Target, the putative transcriptional regulatory protein NedR from an unclassified Arthrobacter: MDVRQALESGLIGSSMDVMTAEQLALIEEAVKRMEELAASGENFVAADAEFHRRLFEPLNNELLINLMGVFWKVYRKIHVEIGSDNEDLVATAAMHRSIYTAVATGDKLAAAELLNRHFDGIRRRISEAVAV

Starting design, an 89-residue minibinder: SNSPAMKLAIAEIVLAAIVQFMKKIIAMQDKIEEMEKDPKLQKKAAILKNILSEDWLNDVRAVTRQAISETDGNSPDAKEARRLLRKLR

This is the structural model for those sequences.
Amino acid sequence: MDVRQALESGLIGSSMDVMTAEQLALIEEAVKRMEELAASGENFVAADAEFHRRLFEPLNNELLINLMGVFWKVYRKIHVEIGSDNEDLVATAAMHRSIYTAVATGDKLAAAELLNRHFDGIRRRISEAVAV
Amino acid sequence: SNSPAMKLAIAEIVLAAIVQFMKKIIAMQDKIEEMEKDPKLQKKAAILKNILSEDWLNDVRAVTRQAISETDGNSPDAKEARRLLRKLR
């Protein structure tokens, strides 16, 4: 997670510089899917992955997307093997909405800070689950 | 967004990131081997070993080789990446 966090927080501003309205709408679509799944108590691992991939699609860089695909597969294996019963789905979906809002309003510093806060929370939850 | 300078800059960032990621993978592989020697930790070691699946490890290798090819192949990061690829189990 340290590596993914540095990558995403470091590149989000560059992605926002070239992001189209259509690309932004696709990011919100992923947030809406997470919000729907959270409301019904269902996990949204796939929608989470699409959110992060769509954040960086404006950079149009195959190598970056391939690396993010690796991080997605790793997180999916962690979810399969450890589960996510200790995750507050509604709060997690709300964090993704906050990141989207910072991106939609052009606030690069808020977007990077919210991404950092998001990954700090994920790392803590995984560390606690493995420490049992 | 298609500028050659931007493409190279991202490739250099990805290469540096994947080098750090491979170091963490190798450290985890070493830790799993140590944990397997302790009967109290064998179940936890098995879970962690399943997380280190061949599927995404092969993707790591592929992304690493792509990153090397898209950057200066003689940079310190490229040399370290090749070294780590040989160590990755």

The site was largely helical. The target's L59, L63, L64 and L67 formed a hydrophobic patch under the binder's first and third helices, with V3 and F71 further along. The target's K73, V74, K77, I78, E81 and I82 offered a partly charged surface to the second helix and the start of the third.

All structures and binding effects described here were computed, and none was measured. Each candidate was made from the baseline, the best design up to that point, and compared with it. Changed positions always belong to the binder.

The first candidate changed I to L at position 47, in the second helix, where isoleucine grazed the target's E81 and I82. Predicted affinity held level, and the change was not kept. Leucine packed against E81, apparently an even trade between similar side chains.

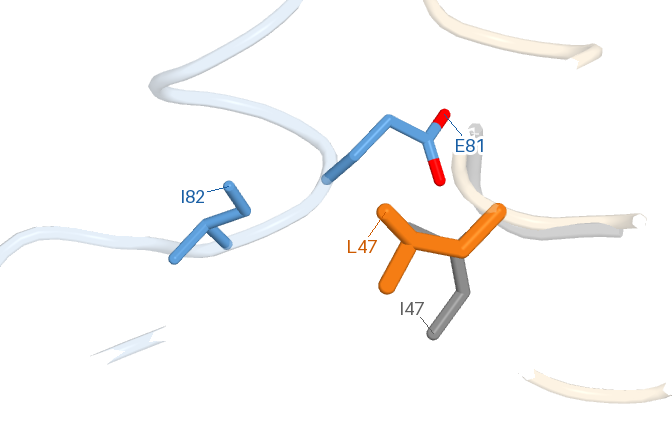
I to L at position 47 beside the target's E81 and I82, with the old side chain in gray, the new one in orange and target residues in blue. Throughout, dashed lines are the polar contacts of just the one model drawn; only those that persist from model to model count as bonds in the text.

One candidate paired N to S at position 2 with A to F at position 17. N2, in the N-terminal loop, hydrogen-bonded to the target's N60, while A17, in the first helix, lay loosely against its V3 and L67. Predicted affinity fell sharply. Phenylalanine reached the target's V3, A6 and L7, but the hydrogen bond disappeared and the binder's I10 left the target's L59. Either the missing bond or the added bulk could have been responsible.

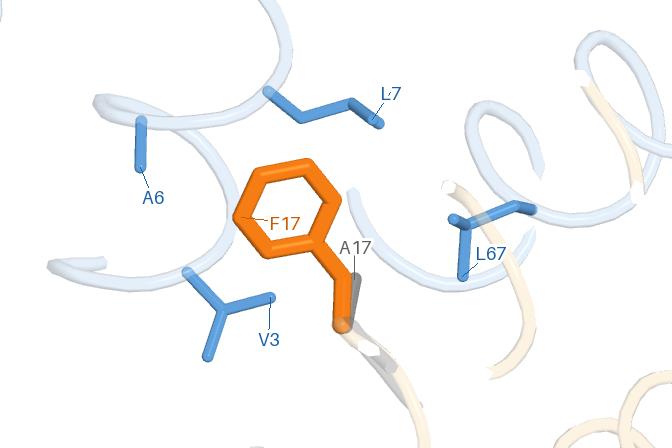
A to F at position 17, with the target's V3, A6, L7 and L67.

K to R at position 44 altered a second-helix residue that packed on the target's V130 and hydrogen-bonded to its backbone. Predicted binding stayed about the same. Arginine bonded to the backbone of the target's V130, A131 and V132, but this chain end may be too mobile to reward extra bonds.

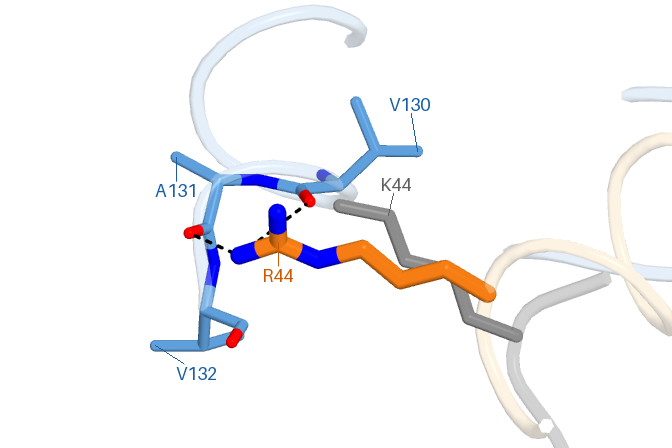
K to R at position 44, with the target's V130, A131 and V132.

K to M at position 44 came with W to N at position 56. Lysine held the target's V130, and tryptophan, in the third helix, rested on its K73 and V74. The pair left predicted affinity essentially unchanged. Methionine found no steady partner, while asparagine still touched K73 and V74, suggesting that neither the lysine's bond nor the large ring was essential.

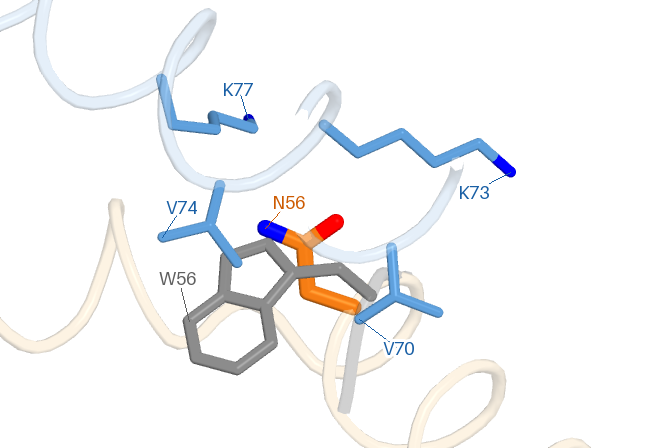
W to N at position 56, with the target's V70, K73, V74 and K77.

Another candidate combined V to Y at position 14 with V to E at position 63. V14, in the first helix, sat on the target's L63, L64 and L67, and V63, in the third, on its N66 and L67. This was predicted to diminish binding severely, and no reliable bound arrangement emerged. A large ring or a charge might each disrupt the leucine patch, but their effects could not be separated.

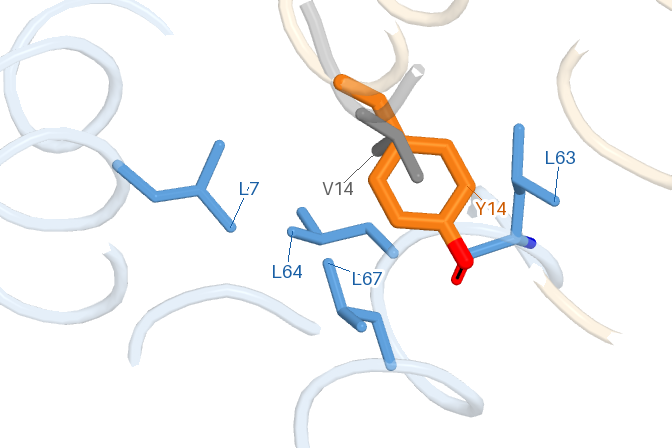
V to Y at position 14, with the target's L7, L63, L64 and L67.

A to V at position 11 enlarged a first-helix residue that only brushed the target's L63. Predicted affinity hardly moved. Valine packed on L63, but that extra hydrophobic contact seemed to count for little.

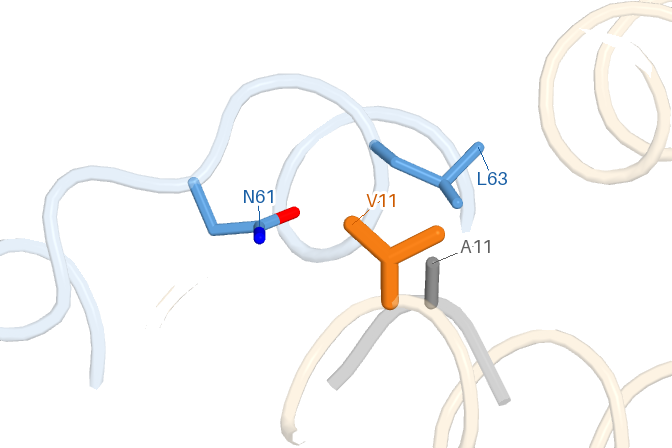
A to V at position 11, with the target's N61 and L63.

A to Q at position 11 was tried with A to G at position 67, in the third helix. Both alanines faced the target's L63, A11 lightly and A67 more closely. Predicted affinity rose, and this candidate became the baseline. Glutamine packed on L63 while glycine drew back from it. The binder's I18 met the target's L67, and its N50 and W56 formed backbone-mediated hydrogen bonds with the target's K77 and V70, respectively, although some nearby packing was lost. The helices may have settled differently, but neither change could be credited alone.

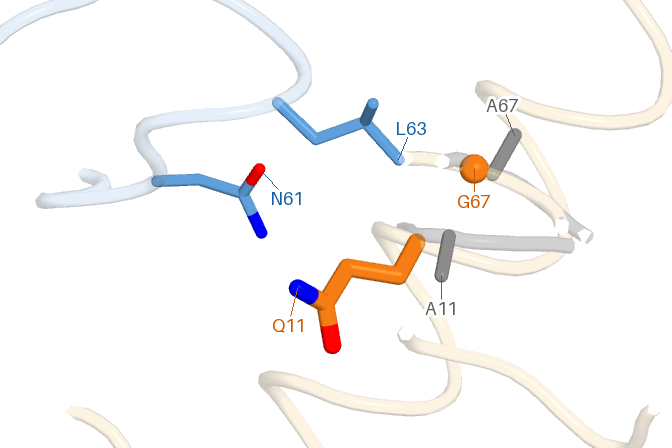
A to Q at position 11 and A to G at position 67, with the target's N61 and L63.

The next candidate joined V to L at position 14, on the leucine patch, with F to N at position 21, where the first-helix ring lay on the target's V3 and F71. Predicted binding was comparable to the new baseline. Leucine kept the target's L63 and L64 and exchanged L67 for L7, while asparagine retained only F71. Both may have been tolerated, or a gain may have offset a loss.

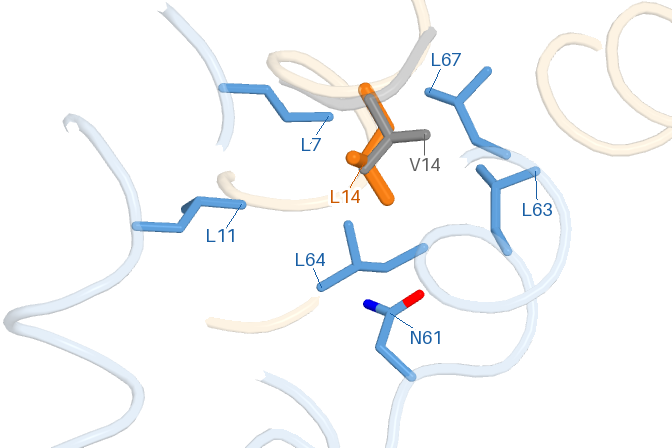
V to L at position 14, with the target's L7, L11, N61, L63, L64 and L67.

W to Y at position 56 replaced a ring that now packed on the target's V70 and V74 and bonded to the V70 backbone. Predicted affinity was steady. Tyrosine preserved those contacts and added the target's K73, apparently serving the same purpose.

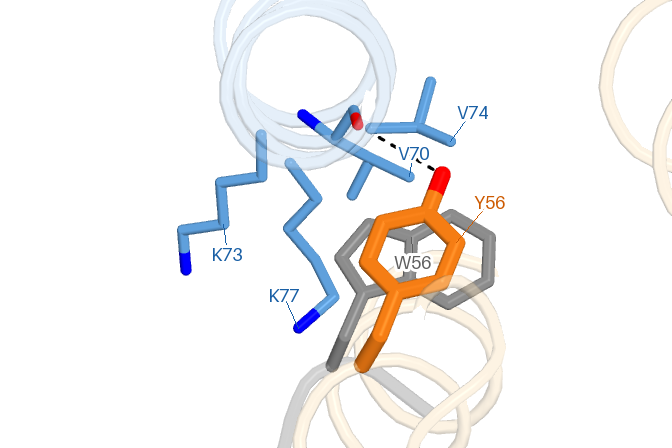
W to Y at position 56, with the target's V70, K73, V74 and K77.

With I to H at position 47, the residue replaced was leaning on the target's E81. No real shift in binding was predicted. Histidine hydrogen-bonded to E81, but the binder's N50 and W56 lost their hydrogen bonds, perhaps cancelling any benefit.

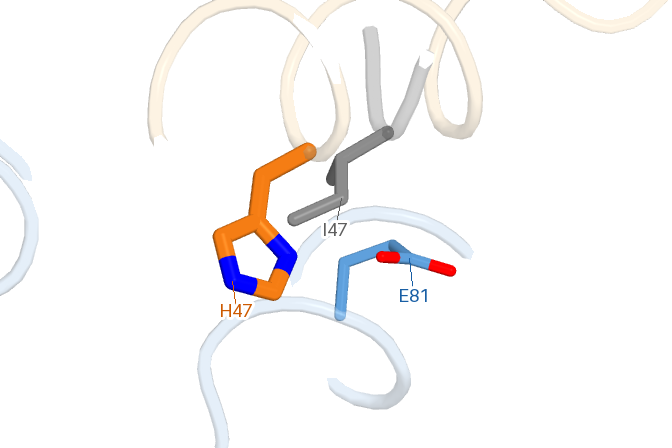
I to H at position 47, with the target's E81.

Q to M at position 66 accompanied G to R at position 67. Q66 packed on the target's L63 and hydrogen-bonded to its N66, while G67 skimmed L63. Predicted affinity fell steeply. Methionine packed on the target's E62 and L63 without that bond, and arginine made little contact. The binder's V14 also lost the target's L67, so the pair may have unsettled the central packing.

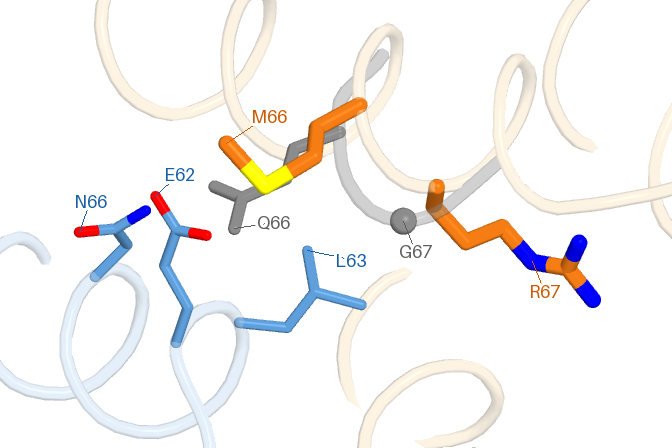
Q to M at position 66 and G to R at position 67, with the target's E62, L63 and N66.

V to T at position 63 put a hydroxyl where valine touched the target's N66, L67 and V70. Predicted affinity remained close to the baseline. Threonine kept N66 and L67, probably because it shares valine's branched shape.

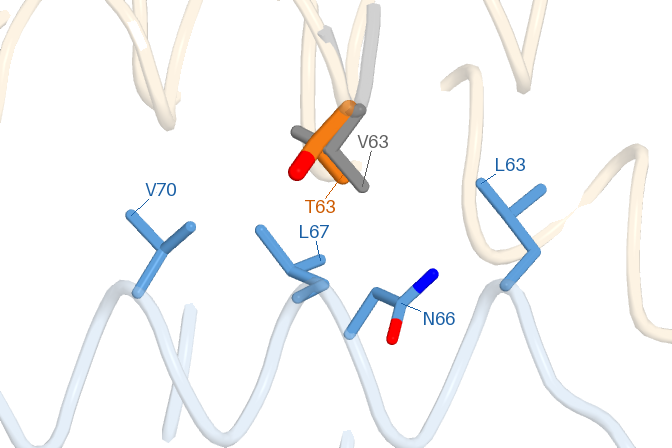
V to T at position 63, with the target's L63, N66, L67 and V70.

D to F at position 59 replaced the third-helix partner in a salt bridge with the target's K73. The predicted effect on binding was negligible. Phenylalanine lay across the target's G69, V70 and K73, and that packing may have made up for the charge pair.

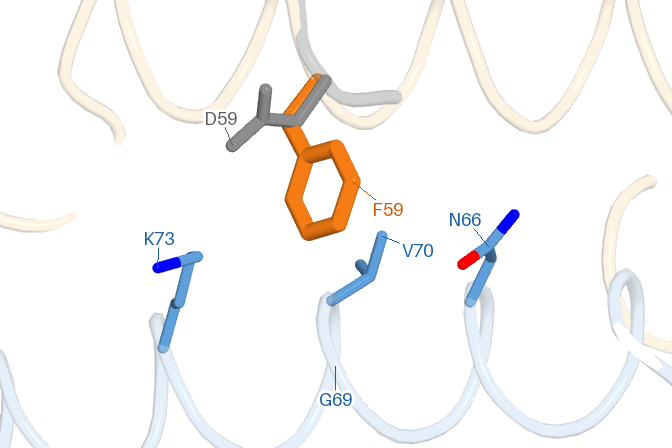
D to F at position 59, with the target's N66, G69, V70 and K73.

K to P at position 44 removed a lysine that, in this baseline, scarcely reached the target's V130. Predicted affinity was again unmoved. Proline made no lasting contact, which, with the arginine and methionine results, suggested a peripheral position.

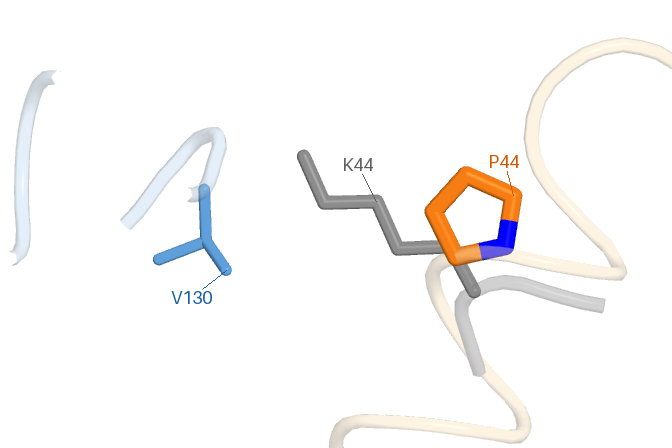
K to P at position 44, with the target's V130.

S to Y at position 1 enlarged the binder's N-terminal residue, which just touched the target's V18. The change was predicted to diminish binding greatly. Tyrosine touched V18 just as lightly, and the contacts did not explain the loss.

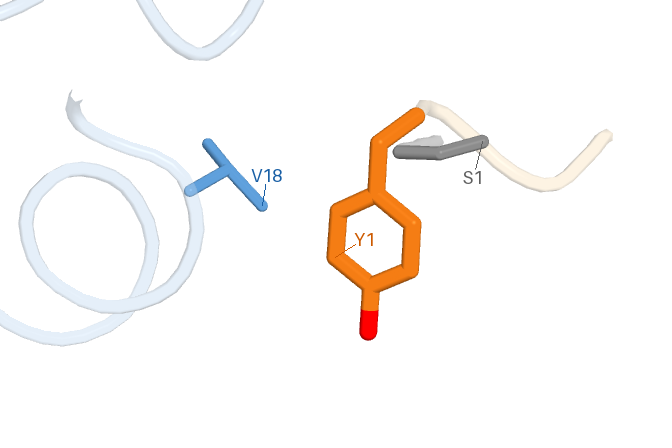
S to Y at position 1, with the target's V18.

V to N at position 14 placed an amide where valine covered the target's L63, L64 and L67. Predicted affinity fell. Asparagine and the binder's Q11 both hydrogen-bonded to the target's N61, but position 14 lost L67. Since leucine had also lost that contact in a candidate that held level, the likelier cost was burying a polar group among leucines.

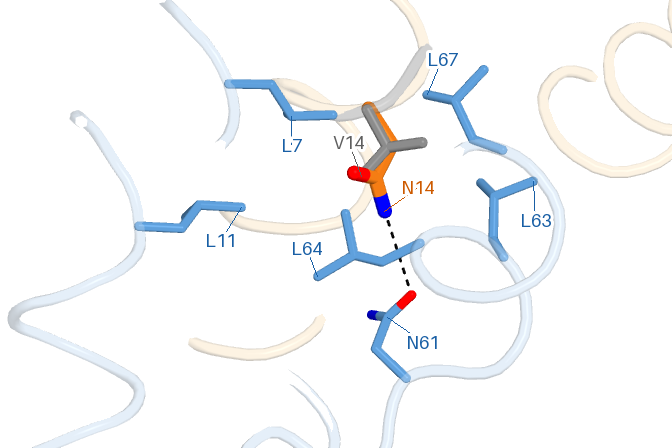
V to N at position 14, with the target's L7, L11, N61, L63, L64 and L67.

Q to N at position 11 was combined with S to D at position 53. Q11 packed on the target's L63, and S53, in the loop before the third helix, hydrogen-bonded to its K77. Predicted binding came out much as before. Asparagine kept L63 and bonded to the target's N61, and aspartate formed a salt bridge with K77. The binder's N50 and W56 lost their hydrogen bonds, so polar contacts seemed merely to have been exchanged.

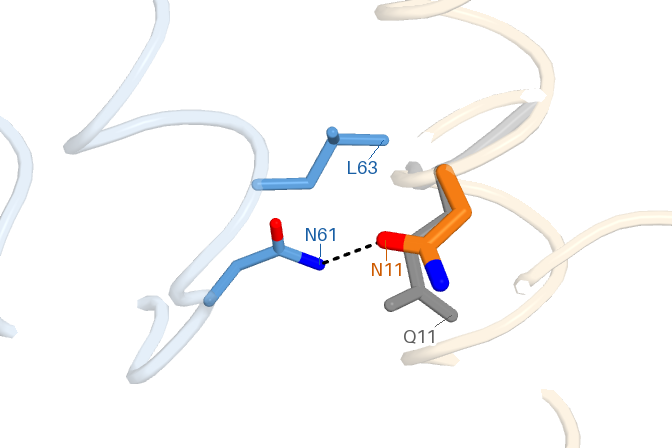
Q to N at position 11, with the target's N61 and L63.

D to N at position 59 and E to Q at position 70 neutralized two third-helix acids, one paired with the target's K73 and the other close to its like-charged E62. Predicted affinity neither rose nor fell appreciably. Both amides made only glancing contact. Relief of repulsion may have balanced the lost salt bridge, or both may have mattered little.

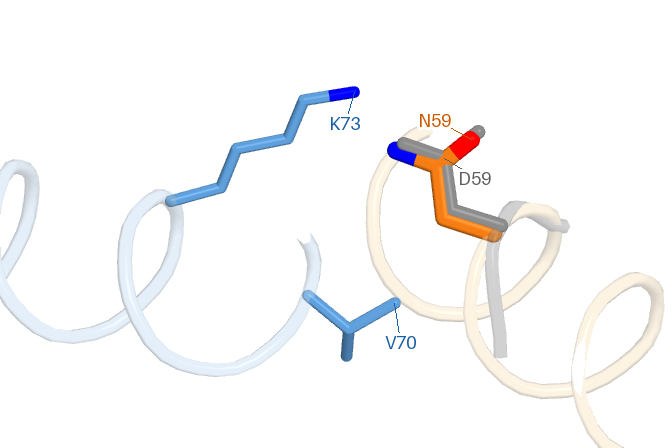
D to N at position 59, with the target's V70 and K73.

F to Y at position 21 added a hydroxyl to the ring resting on the target's V3 and F71. This was predicted to boost binding, and the candidate became the baseline. Tyrosine kept both contacts, and the binder's W56 gained the target's K73, as it had in several neutral candidates. The hydroxyl may suit a partly exposed edge, but no new hydrogen bond accounted for the gain.

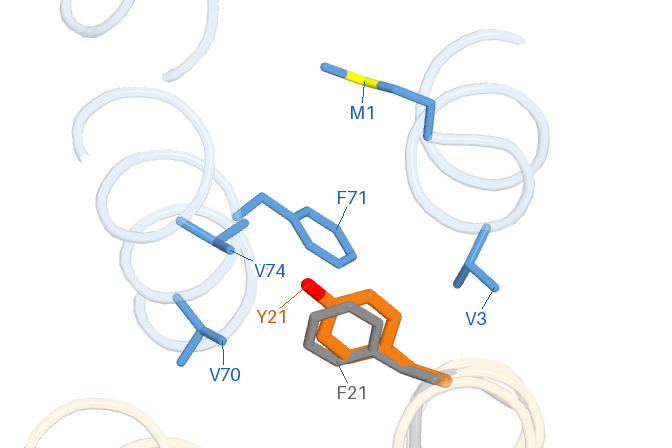
F to Y at position 21, with the target's M1, V3, V70, F71 and V74.

That candidate was the best overall, carrying A to Q at position 11, F to Y at position 21 and A to G at position 67. Its predicted affinity was far above that of the starting design, and its interface was modelled with confidence.

Final design: SNSPAMKLAIQEIVLAAIVQYMKKIIAMQDKIEEMEKDPKLQKKAAILKNILSEDWLNDVRAVTRQGISETDGNSPDAKEARRLLRKLR

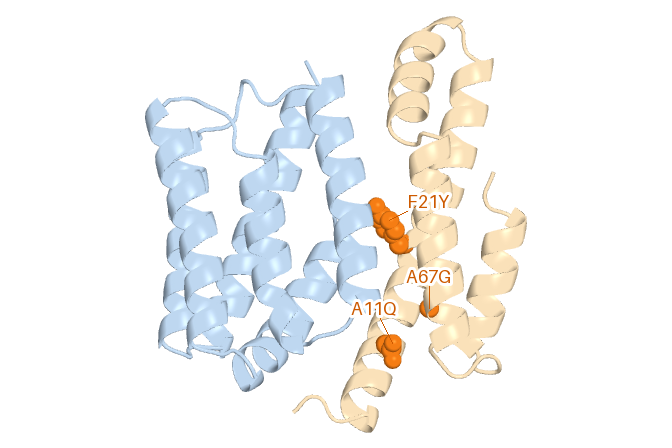
The whole final complex, with the target in pale blue, the binder in pale orange and the side chains that differ from the start as orange spheres.

Against NedR, the predictions favored a compact hydrophobic center, with the binder's I10, V14, I18 and V63 covering the target's L59, L63, L64 and L67. Position 14 suited an aliphatic side chain, and position 63 a small branched one. Around the target's L63, they favored the binder's Q11 and G67 together, with Q66 retained to hydrogen-bond to the target's N66. Tyrosine was preferred at position 21, over the target's V3 and F71. The binder's I51 anchored the far side against the target's K77, I78, E81 and I82, though it was never varied. Position 56 accepted tryptophan or tyrosine, and even asparagine in a pair, while positions 44, 47 and 59 were permissive.

The predictions disfavored asparagine at position 14 and tyrosine at position 1. They also went against three pairings whose members were never tried alone: S2 with F17, Y14 with E63, and M66 with R67. Extra hydrogen bonds and salt bridges at the rim did not by themselves raise predicted affinity.